Interviewer: The target is a DUF3870 domain-containing protein from Pseudonocardiaceae: MDARKHMIVVGYAKVPAQSTTHATREFFSISLLVEPPDSRVLAVDSTAATAMAREWLSSLLVGADLTADDAPYLAAVDRNYVGTAAGSIKQAIRDAWRRFPAG

The starting nanobody, numbered sequentially rather than by an antibody scheme, is: QVQLVESGGGLVQAGGSLRLSCAASRSDILVIDMGWYRQAPGKQRELVADIFISGDADYADSVKGRFTIARDNAKNTAYLQMNSLKPEDTAVYYCNAFIEGASLTQLWGQGTQVTVSS

Backbone model:
């Protein structure tokens, strides 16, 4: 990783409140590494709670083209991620694709 | 260094309206979420409304249908339109923002008094 050559694209999602008090906000994020002018994802990190979930997200998104449609990845989350974070994962993916400067 | 600049507030009769504004002091930063919390004397601070960078807004149940939050991303400014105000809405209202940097950083405004007389 070389910050002078590599770009990080971060997508955010809200985490639903877990308490009757609304005193704090929590956010889920994914970080996508690219090397411009190439728009393909080289590496993925996230705030997912477990190492297995973080690795699963990496295996899903490494090689994805940020200039192409995100729909296949959203569909894969729907099919293969069973858990309460699926909505947050999809929101973060959509946010990262929207934020990428070529699109 | 970023600060939140708040305006609006004051004294209003029940049934009246007020509009709060909150602007980040820089427009060249990414503000992920902006909103308001409120705290009445002797009570816990509670989330009133917030608006995500996508435009998605959330509201406390007690203000739904009466308050509307909006944001202008070009100015990093949020607005809270408060209609049909009740004495129970009396509180200090604090602007809150989450800003992307080396880490996600939370900022608070100094607070604005809203007083609703019966």
């Amino acid at each position: 990783m070389d910050a002078r050559k590599h770009m990080i694209v971060v997508g955010y999602a809200k985490v639903p409140a877990q308490s009757t008090t609304h005193a704090t906000r929590e956010f889920f994020s994914i970080s996508l590494l690219v090397e411009p002018p190439d728009s393909r994802v080289l590496a993925v990190d996230s705030t997912a709670a477990t190492a297995m979930a973080r690795e699963w997200l990496s295996s899903l998104l490494v090689g994805a083209d940020l200039t192409a449609d995100d729909a296949p990845y959203l569909a894969a989350v729907d099919r293969n991620y069973v858990g309460t974070a699926a909505g947050s994962i999809k929101q973060a993916i959509r946010d990262a694709w929207r934020r990428f400067p070529a699109g | 260094q970023v600060q939140l600049v708040e305006s609006g507030g004051g004294l209003v009769q029940a049934g009246g309206s007020l509009r709060l504004s909150c602007a980040a002091s820089r427009s060249d930063i990414l503000v992920i979420d902006m909103g308001w919390y409120r705290q009445a004397p002797g009570k816990q601070r509670e989330l009133v409304a917030d608006i995500f960078i996508s435009g998605d807004a959330d509201y406390a149940d007690s203000v739904k249908g009466r308050f509307t939050i909006a944001r202008d991303n070009a100015k990093n400014t949020a607005y809270l339109q408060m209609n049909s105000l009740k004495p129970e809405d009396t509180a200090v209202y604090y602007c809150n923002a989450f800003i992307e940097g080396a880490s996600l950083t939370q900022l608070w405004g100094q607070g604005t008094q809203v007083t609703v007389s019966s």

Designer: Every structure and binding outcome here is computed, not measured.

Interviewer: Round one is p.Glu100Ile with p.Leu104Ile, in CDR3. Binder Glu100 packs against and hydrogen-bonds to target Tyr12, while Leu104 rests on target Phe27. Is this variant predicted to bind worse?

Designer: Yes, worse, so the starting design remains the parent. No reliable binding pose emerges. Isoleucine cannot make glutamate's hydrogen bond, which may contribute.

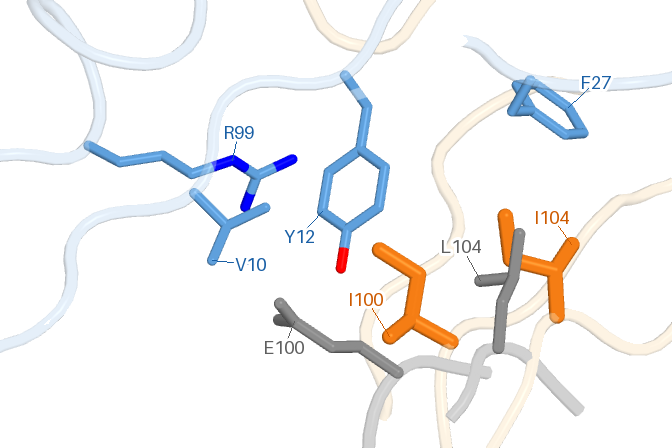
Mutations p.Glu100Ile and p.Leu104Ile, with old side chains gray, new ones orange, and target Tyr12, Phe27 and Arg99 blue. In every panel, a dashed line is a polar contact in that particular model; the text goes by what most predictions agree on, which may be fewer bonds.

Interviewer: Next come p.Leu30Tyr and p.Asp33Leu, in CDR1. Leu30 grazes target Arg99, and Asp33 lies against target Phe27. Does the modelled variant bind more tightly than the parent?

Designer: Yes, far more tightly by prediction, and both mutations carry forward. Tyr30 packs against target Tyr12 and Arg99 and hydrogen-bonds to the target's helical Asp95 and Arg98. Leu33 contacts target Lys14, Arg25 and Phe27, although binder Asp58 loses its salt bridge to Arg25. Tyrosine plausibly links strand to helix, while leucine suits the ring and the basic residues' hydrocarbon stems.

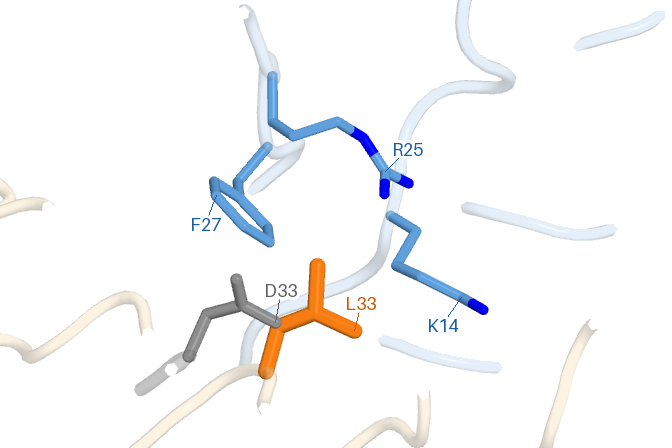
Mutation p.Asp33Leu beside target Lys14, Arg25 and Phe27.

Interviewer: In CDR3, Phe98 touches target Arg25 and Phe27, and Leu104 touches that same ring. True or false: p.Phe98Tyr with p.Leu104Pro weakens predicted binding.

Designer: False, predicted binding strengthens, making this the parent. Tyr98 keeps the packing and adds hydrogen bonds to the target backbone at Ala23 and Arg25. Pro104 still meets target Phe27. The added hydroxyl, a stiffer loop, or both could be responsible.

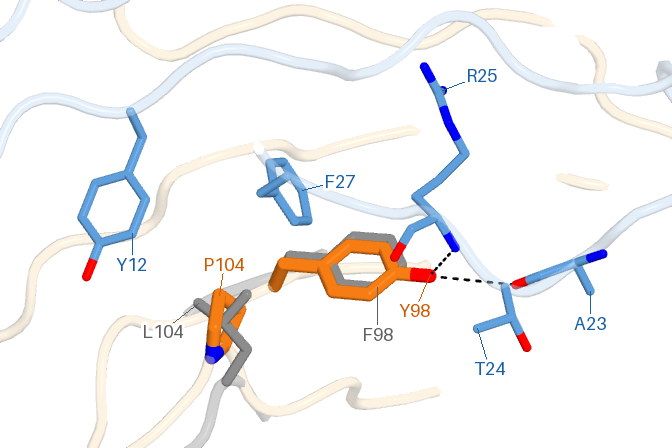
Mutations p.Phe98Tyr and p.Leu104Pro near target Ala23, Arg25 and Phe27.

Interviewer: Now p.Tyr30Leu, p.Tyr98Trp and p.Pro104Asp replace residues contacting the target's helix, loop backbone and Phe27, respectively. Do they sacrifice predicted strength?

Designer: Yes, a great deal, and the binder's placement becomes uncertain. Both tyrosine hydroxyls disappear and a charge replaces a nonpolar contact, so several causes are plausible.

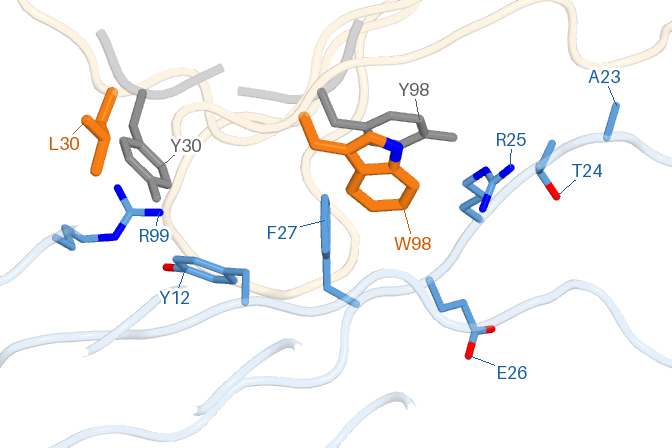
Mutations p.Tyr98Trp and p.Tyr30Leu with target Tyr12, Arg25, Phe27 and Arg99.

Interviewer: If p.Tyr30Leu and p.Tyr98His replaced those hydrogen-bonding tyrosines, leaving Pro104, would the complex be more or less stable?

Designer: Much less stable in the prediction, with no dependable pose. Keeping proline is not enough. Leucine cannot make the side-chain bond to target Asp95, and histidine may fall short of the target backbone.

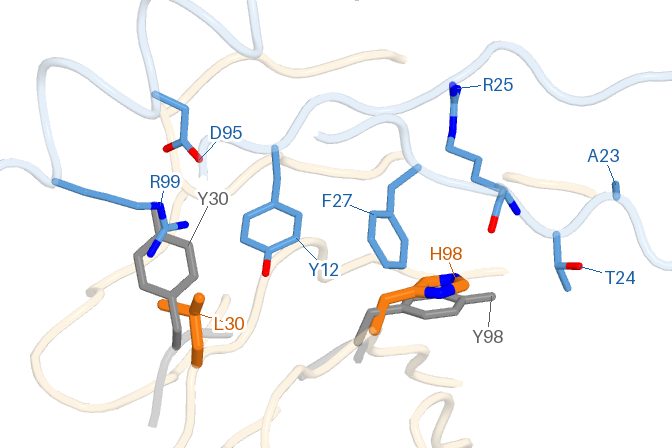
Mutations p.Tyr98His and p.Tyr30Leu with target Ala23, Arg25 and Asp95.

Interviewer: In CDR2, Asp50 forms salt bridges with target Lys14 and Arg25, and Phe52 covers target Tyr12, Ala13, Lys14 and Gln91. Binder Tyr98 holds the target loop. Is a variant with p.Asp50Thr, p.Phe52Glu and p.Tyr98Met going to bind worse?

Designer: Yes, it is predicted to bind far worse, and its contacts are unresolved. Removing a charge partner and two rings probably strips away too much support.

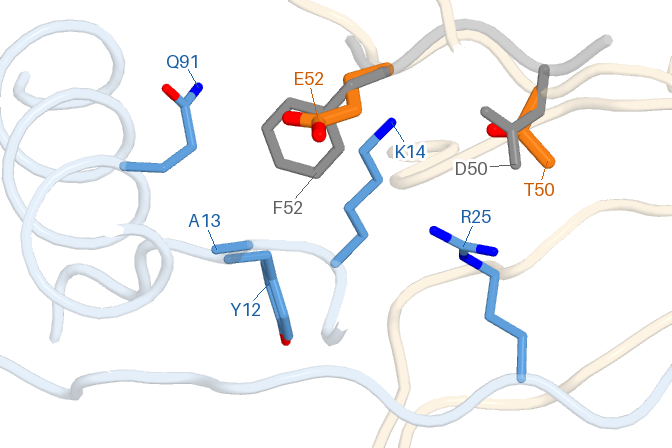
Mutations p.Phe52Glu and p.Asp50Thr near target Tyr12, Lys14 and Arg25.

Interviewer: Take p.Tyr30Ser, p.Tyr98Phe and p.Gln106Asp. Tyr30 bonds to target Asp95, while Tyr98 and its CDR3 neighbour Gln106 bond to target Ala23's backbone. Is binding expected to be tighter than the parent's?

Designer: No, predicted binding is far looser, without a trustworthy pose. Earlier parents accommodate Phe98, so I suspect the other mutations or the combined losses.

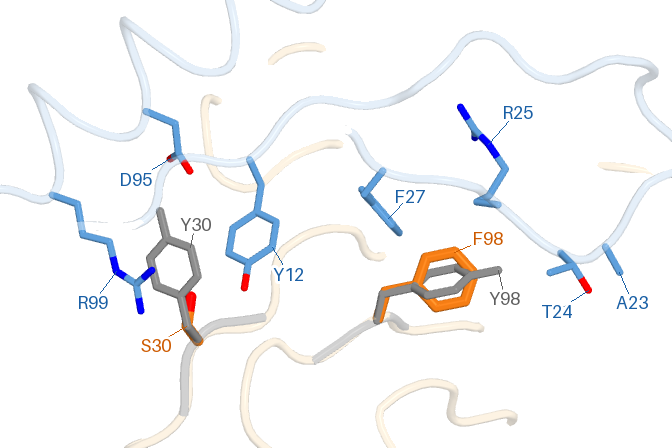
Mutations p.Tyr98Phe and p.Tyr30Ser, overlaid on the parent's pose, with target Tyr12, Arg25 and Asp95.

Interviewer: Ile32 in CDR1 sits against target Tyr12 and Phe27. Binder Glu100 contacts that tyrosine and now pairs with target Arg99. True or false: p.Ile32Lys with p.Glu100Met makes a weaker binder.

Designer: True, much weaker as modelled, and no clear arrangement emerges. Lysine likely puts charge into a hydrophobic contact, while methionine cannot keep the salt bridge.

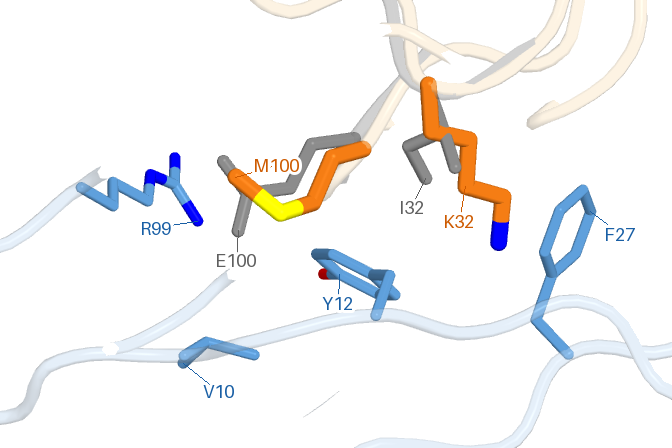
Mutations p.Glu100Met and p.Ile32Lys, overlaid on the parent's pose, with target Tyr12, Phe27 and Arg99.

Interviewer: What about p.Tyr30Phe, p.Leu33Val and p.Phe52Trp? Both old rings touch target Tyr12, and Leu33 touches target Lys14, Arg25 and Phe27. Is strength sacrificed?

Designer: Yes, computed strength falls sharply, leaving the pose in doubt. Even these conservative swaps remove a hydroxyl, shorten a side chain and enlarge a ring, suggesting that exact fit matters.

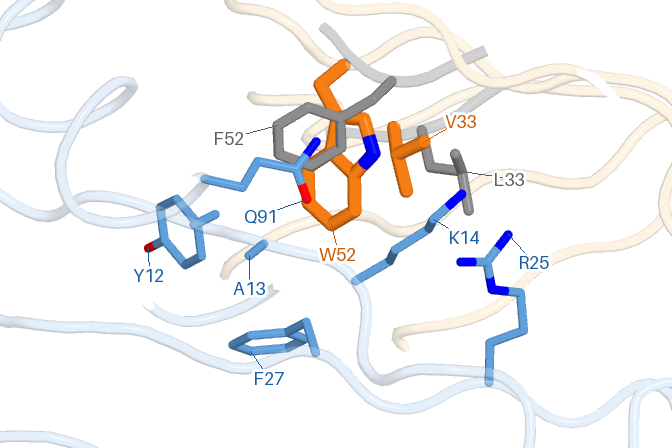
Mutations p.Phe52Trp and p.Leu33Val beside target Tyr12, Lys14 and Phe27.

Interviewer: Binder Asp50 pairs with target Lys14 and Arg25, Ile53 in CDR2 brushes target Asp95, and Gly101 in CDR3 has no consistent contact. With p.Asp50Glu, p.Ile53Ser and p.Gly101Leu, would the complex be more or less stable?

Designer: More stable by prediction, and all three enter the parent. Glu50 keeps both salt bridges, and Ser53 hydrogen-bonds to target Asp95 and Arg98, also reaching the latter through its backbone. Leu101 finds no steady partner, while Pro104 gains contact with target Tyr12. Small, polar serine seems suited to the charged helix, though its contribution isn't isolated.

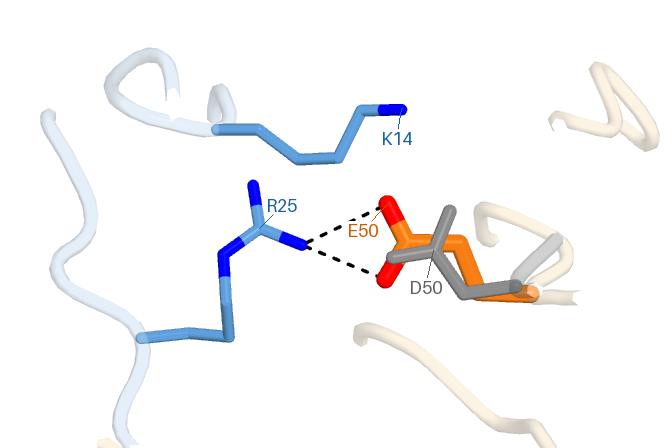
Mutation p.Asp50Glu with target Lys14 and Arg25.

Interviewer: Binder Tyr30 and Phe52 now both lean on target Tyr12 and Asp95. Is the variant with p.Tyr30Ile and p.Phe52Val expected to bind worse?

Designer: Yes, far worse, and it cannot be placed reliably. These shorter, branched side chains probably cannot span strand and helix as the rings do.

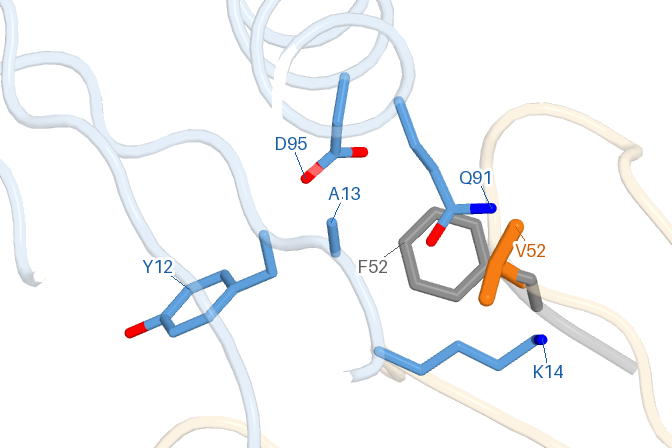
Mutation p.Phe52Val near target Tyr12, Lys14, Gln91 and Asp95.

Interviewer: Consider p.Tyr30Leu, p.Tyr98Leu and p.Glu100Asp. The old residues hydrogen-bond to the target's helix, Arg25 backbone and Tyr12, respectively. Does this bind more tightly than the parent?

Designer: No, far less tightly in the prediction, with no convincing pose. Leucines lack the hydroxyls, and aspartate may keep the charge without the necessary reach.

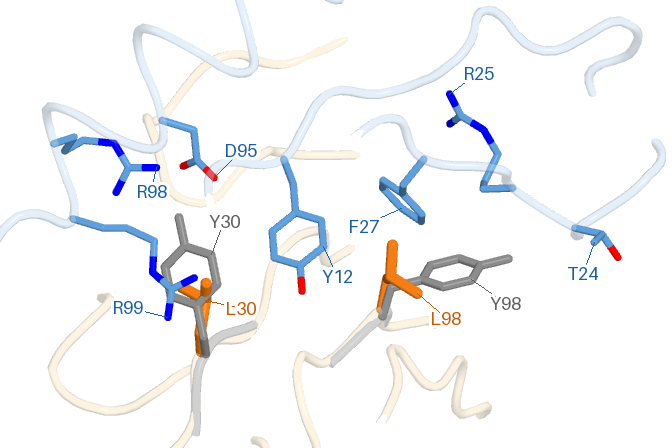
Mutations p.Tyr98Leu and p.Tyr30Leu, overlaid on the parent's pose, with target Tyr12, Arg25 and Asp95.

Interviewer: True or false: p.Tyr30Ser with p.Phe52Leu, replacing the rings on target Tyr12 and Asp95, weakens the binder.

Designer: True, predicted binding weakens greatly. Ser30 hydrogen-bonds to target Arg99 and Leu52 retains target Lys14 and Gln91, but neither reaches Tyr12 or Asp95. A new salt bridge from binder Asp56 to target Arg94 apparently cannot compensate.

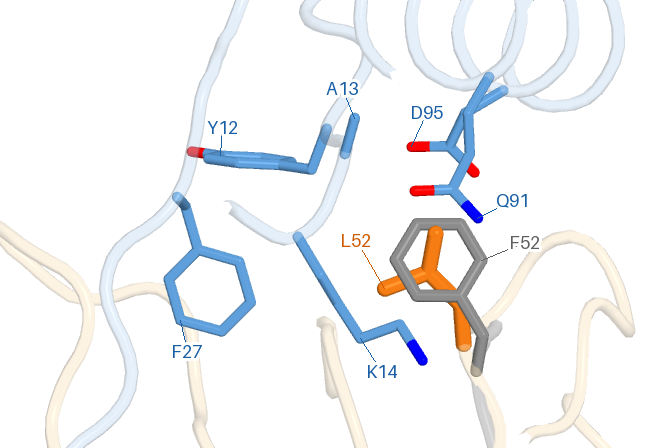
Mutation p.Phe52Leu beside target Tyr12, Lys14, Gln91 and Asp95.

Interviewer: Pro104 touches target Tyr12 and Phe27, and Gln106 bonds to target Ala23's backbone. Do p.Pro104Tyr and p.Gln106Phe sacrifice strength?

Designer: Yes, modelled strength drops steeply. Tyr104 keeps both partners, but Phe106 makes no lasting contact. Binder Leu33 loses target Lys14 and Arg25, and framework Tyr37 loses target Ala23, so the added bulk may shift the interface.

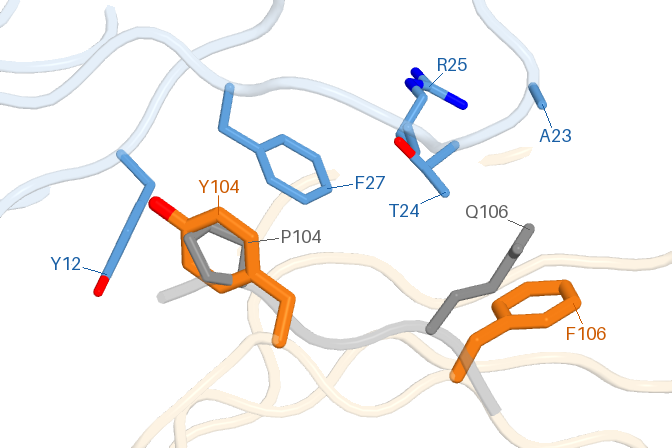
Mutations p.Pro104Tyr and p.Gln106Phe with target Tyr12, Ala23 and Phe27.

Interviewer: In CDR2, Phe52 spans the target's strand and helix, and Asp58 pairs with target Lys14. Would p.Phe52Gln and p.Asp58Lys make the complex more or less stable?

Designer: Far less stable, as computed. Gln52 keeps only target Lys14 and Gln91, and Lys58 puts positive charge beside that lysine. Lost packing and repulsion probably outweigh gains such as binder Asp56 pairing with target Arg94.

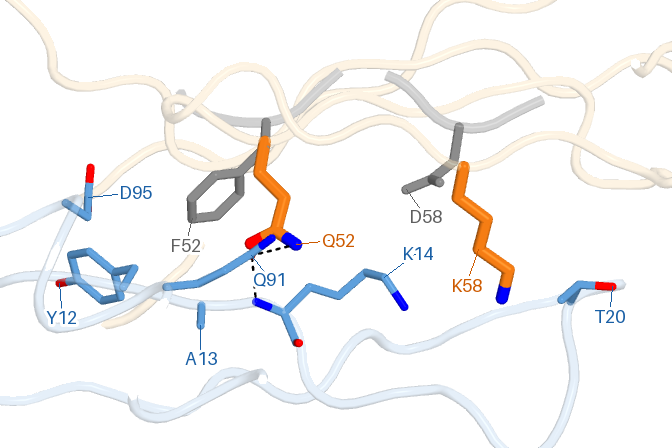
Mutations p.Phe52Gln and p.Asp58Lys near target Tyr12, Lys14 and Gln91.

Interviewer: And p.Phe52Gln with p.Tyr98Arg, replacing that same ring and the one on target Arg25 and Phe27? Is binding going to be worse?

Designer: Yes, far worse by prediction. Arg98 preserves tyrosine's contacts, but Gln52 touches only target Lys14, and binder Leu33 and Gln106 lose contacts. Losing Phe52 is a plausible cause, though it never changes alone.

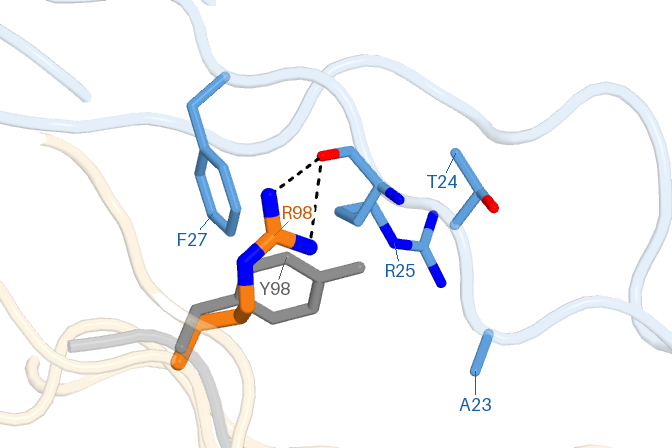
Mutation p.Tyr98Arg with target Ala23, Arg25 and Phe27.

Interviewer: Which design comes out best?

Designer: The round-ten parent, predicted to bind far better than the start. It carries p.Leu30Tyr, p.Asp33Leu, p.Asp50Glu, p.Ile53Ser, p.Phe98Tyr, p.Gly101Leu and p.Leu104Pro: QVQLVESGGGLVQAGGSLRLSCAASRSDIYVILMGWYRQAPGKQRELVAEIFSSGDADYADSVKGRFTIARDNAKNTAYLQMNSLKPEDTAVYYCNAYIELASPTQLWGQGTQVTVSS

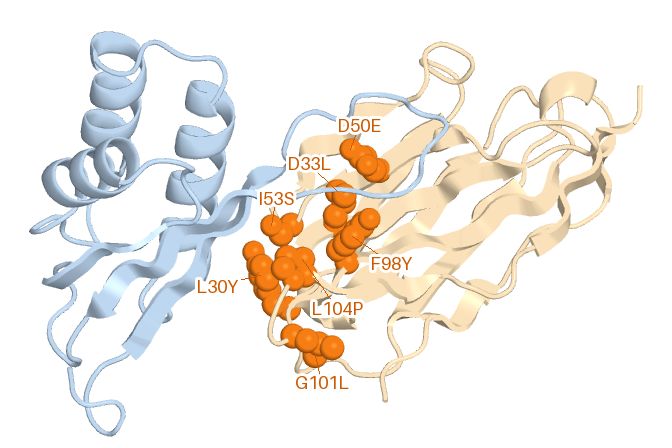
The final complex, with target pale blue, binder pale orange and mutated side chains as orange spheres.

Interviewer: What does this target want from a binder?

Designer: The predictions favor hydrophobic cover over target Tyr12 and Phe27, supplied by binder Ile32, Leu33, Phe52 and Pro104. They favor tyrosines that both pack and hydrogen-bond, at binder position 30 against the helix and 98 against the loop. Around these, binder Ser53 and Gln106 supply polar contacts, while acids at 50, 58 and 100 meet the target's basic Lys14, Arg25 and Arg99.

They disfavor replacing the binder's rings at 30, 52 and 98, positive charge at 32 or 58, and aromatic bulk at 104 and 106 together. Every round combines mutations, so each single-position preference remains an inference.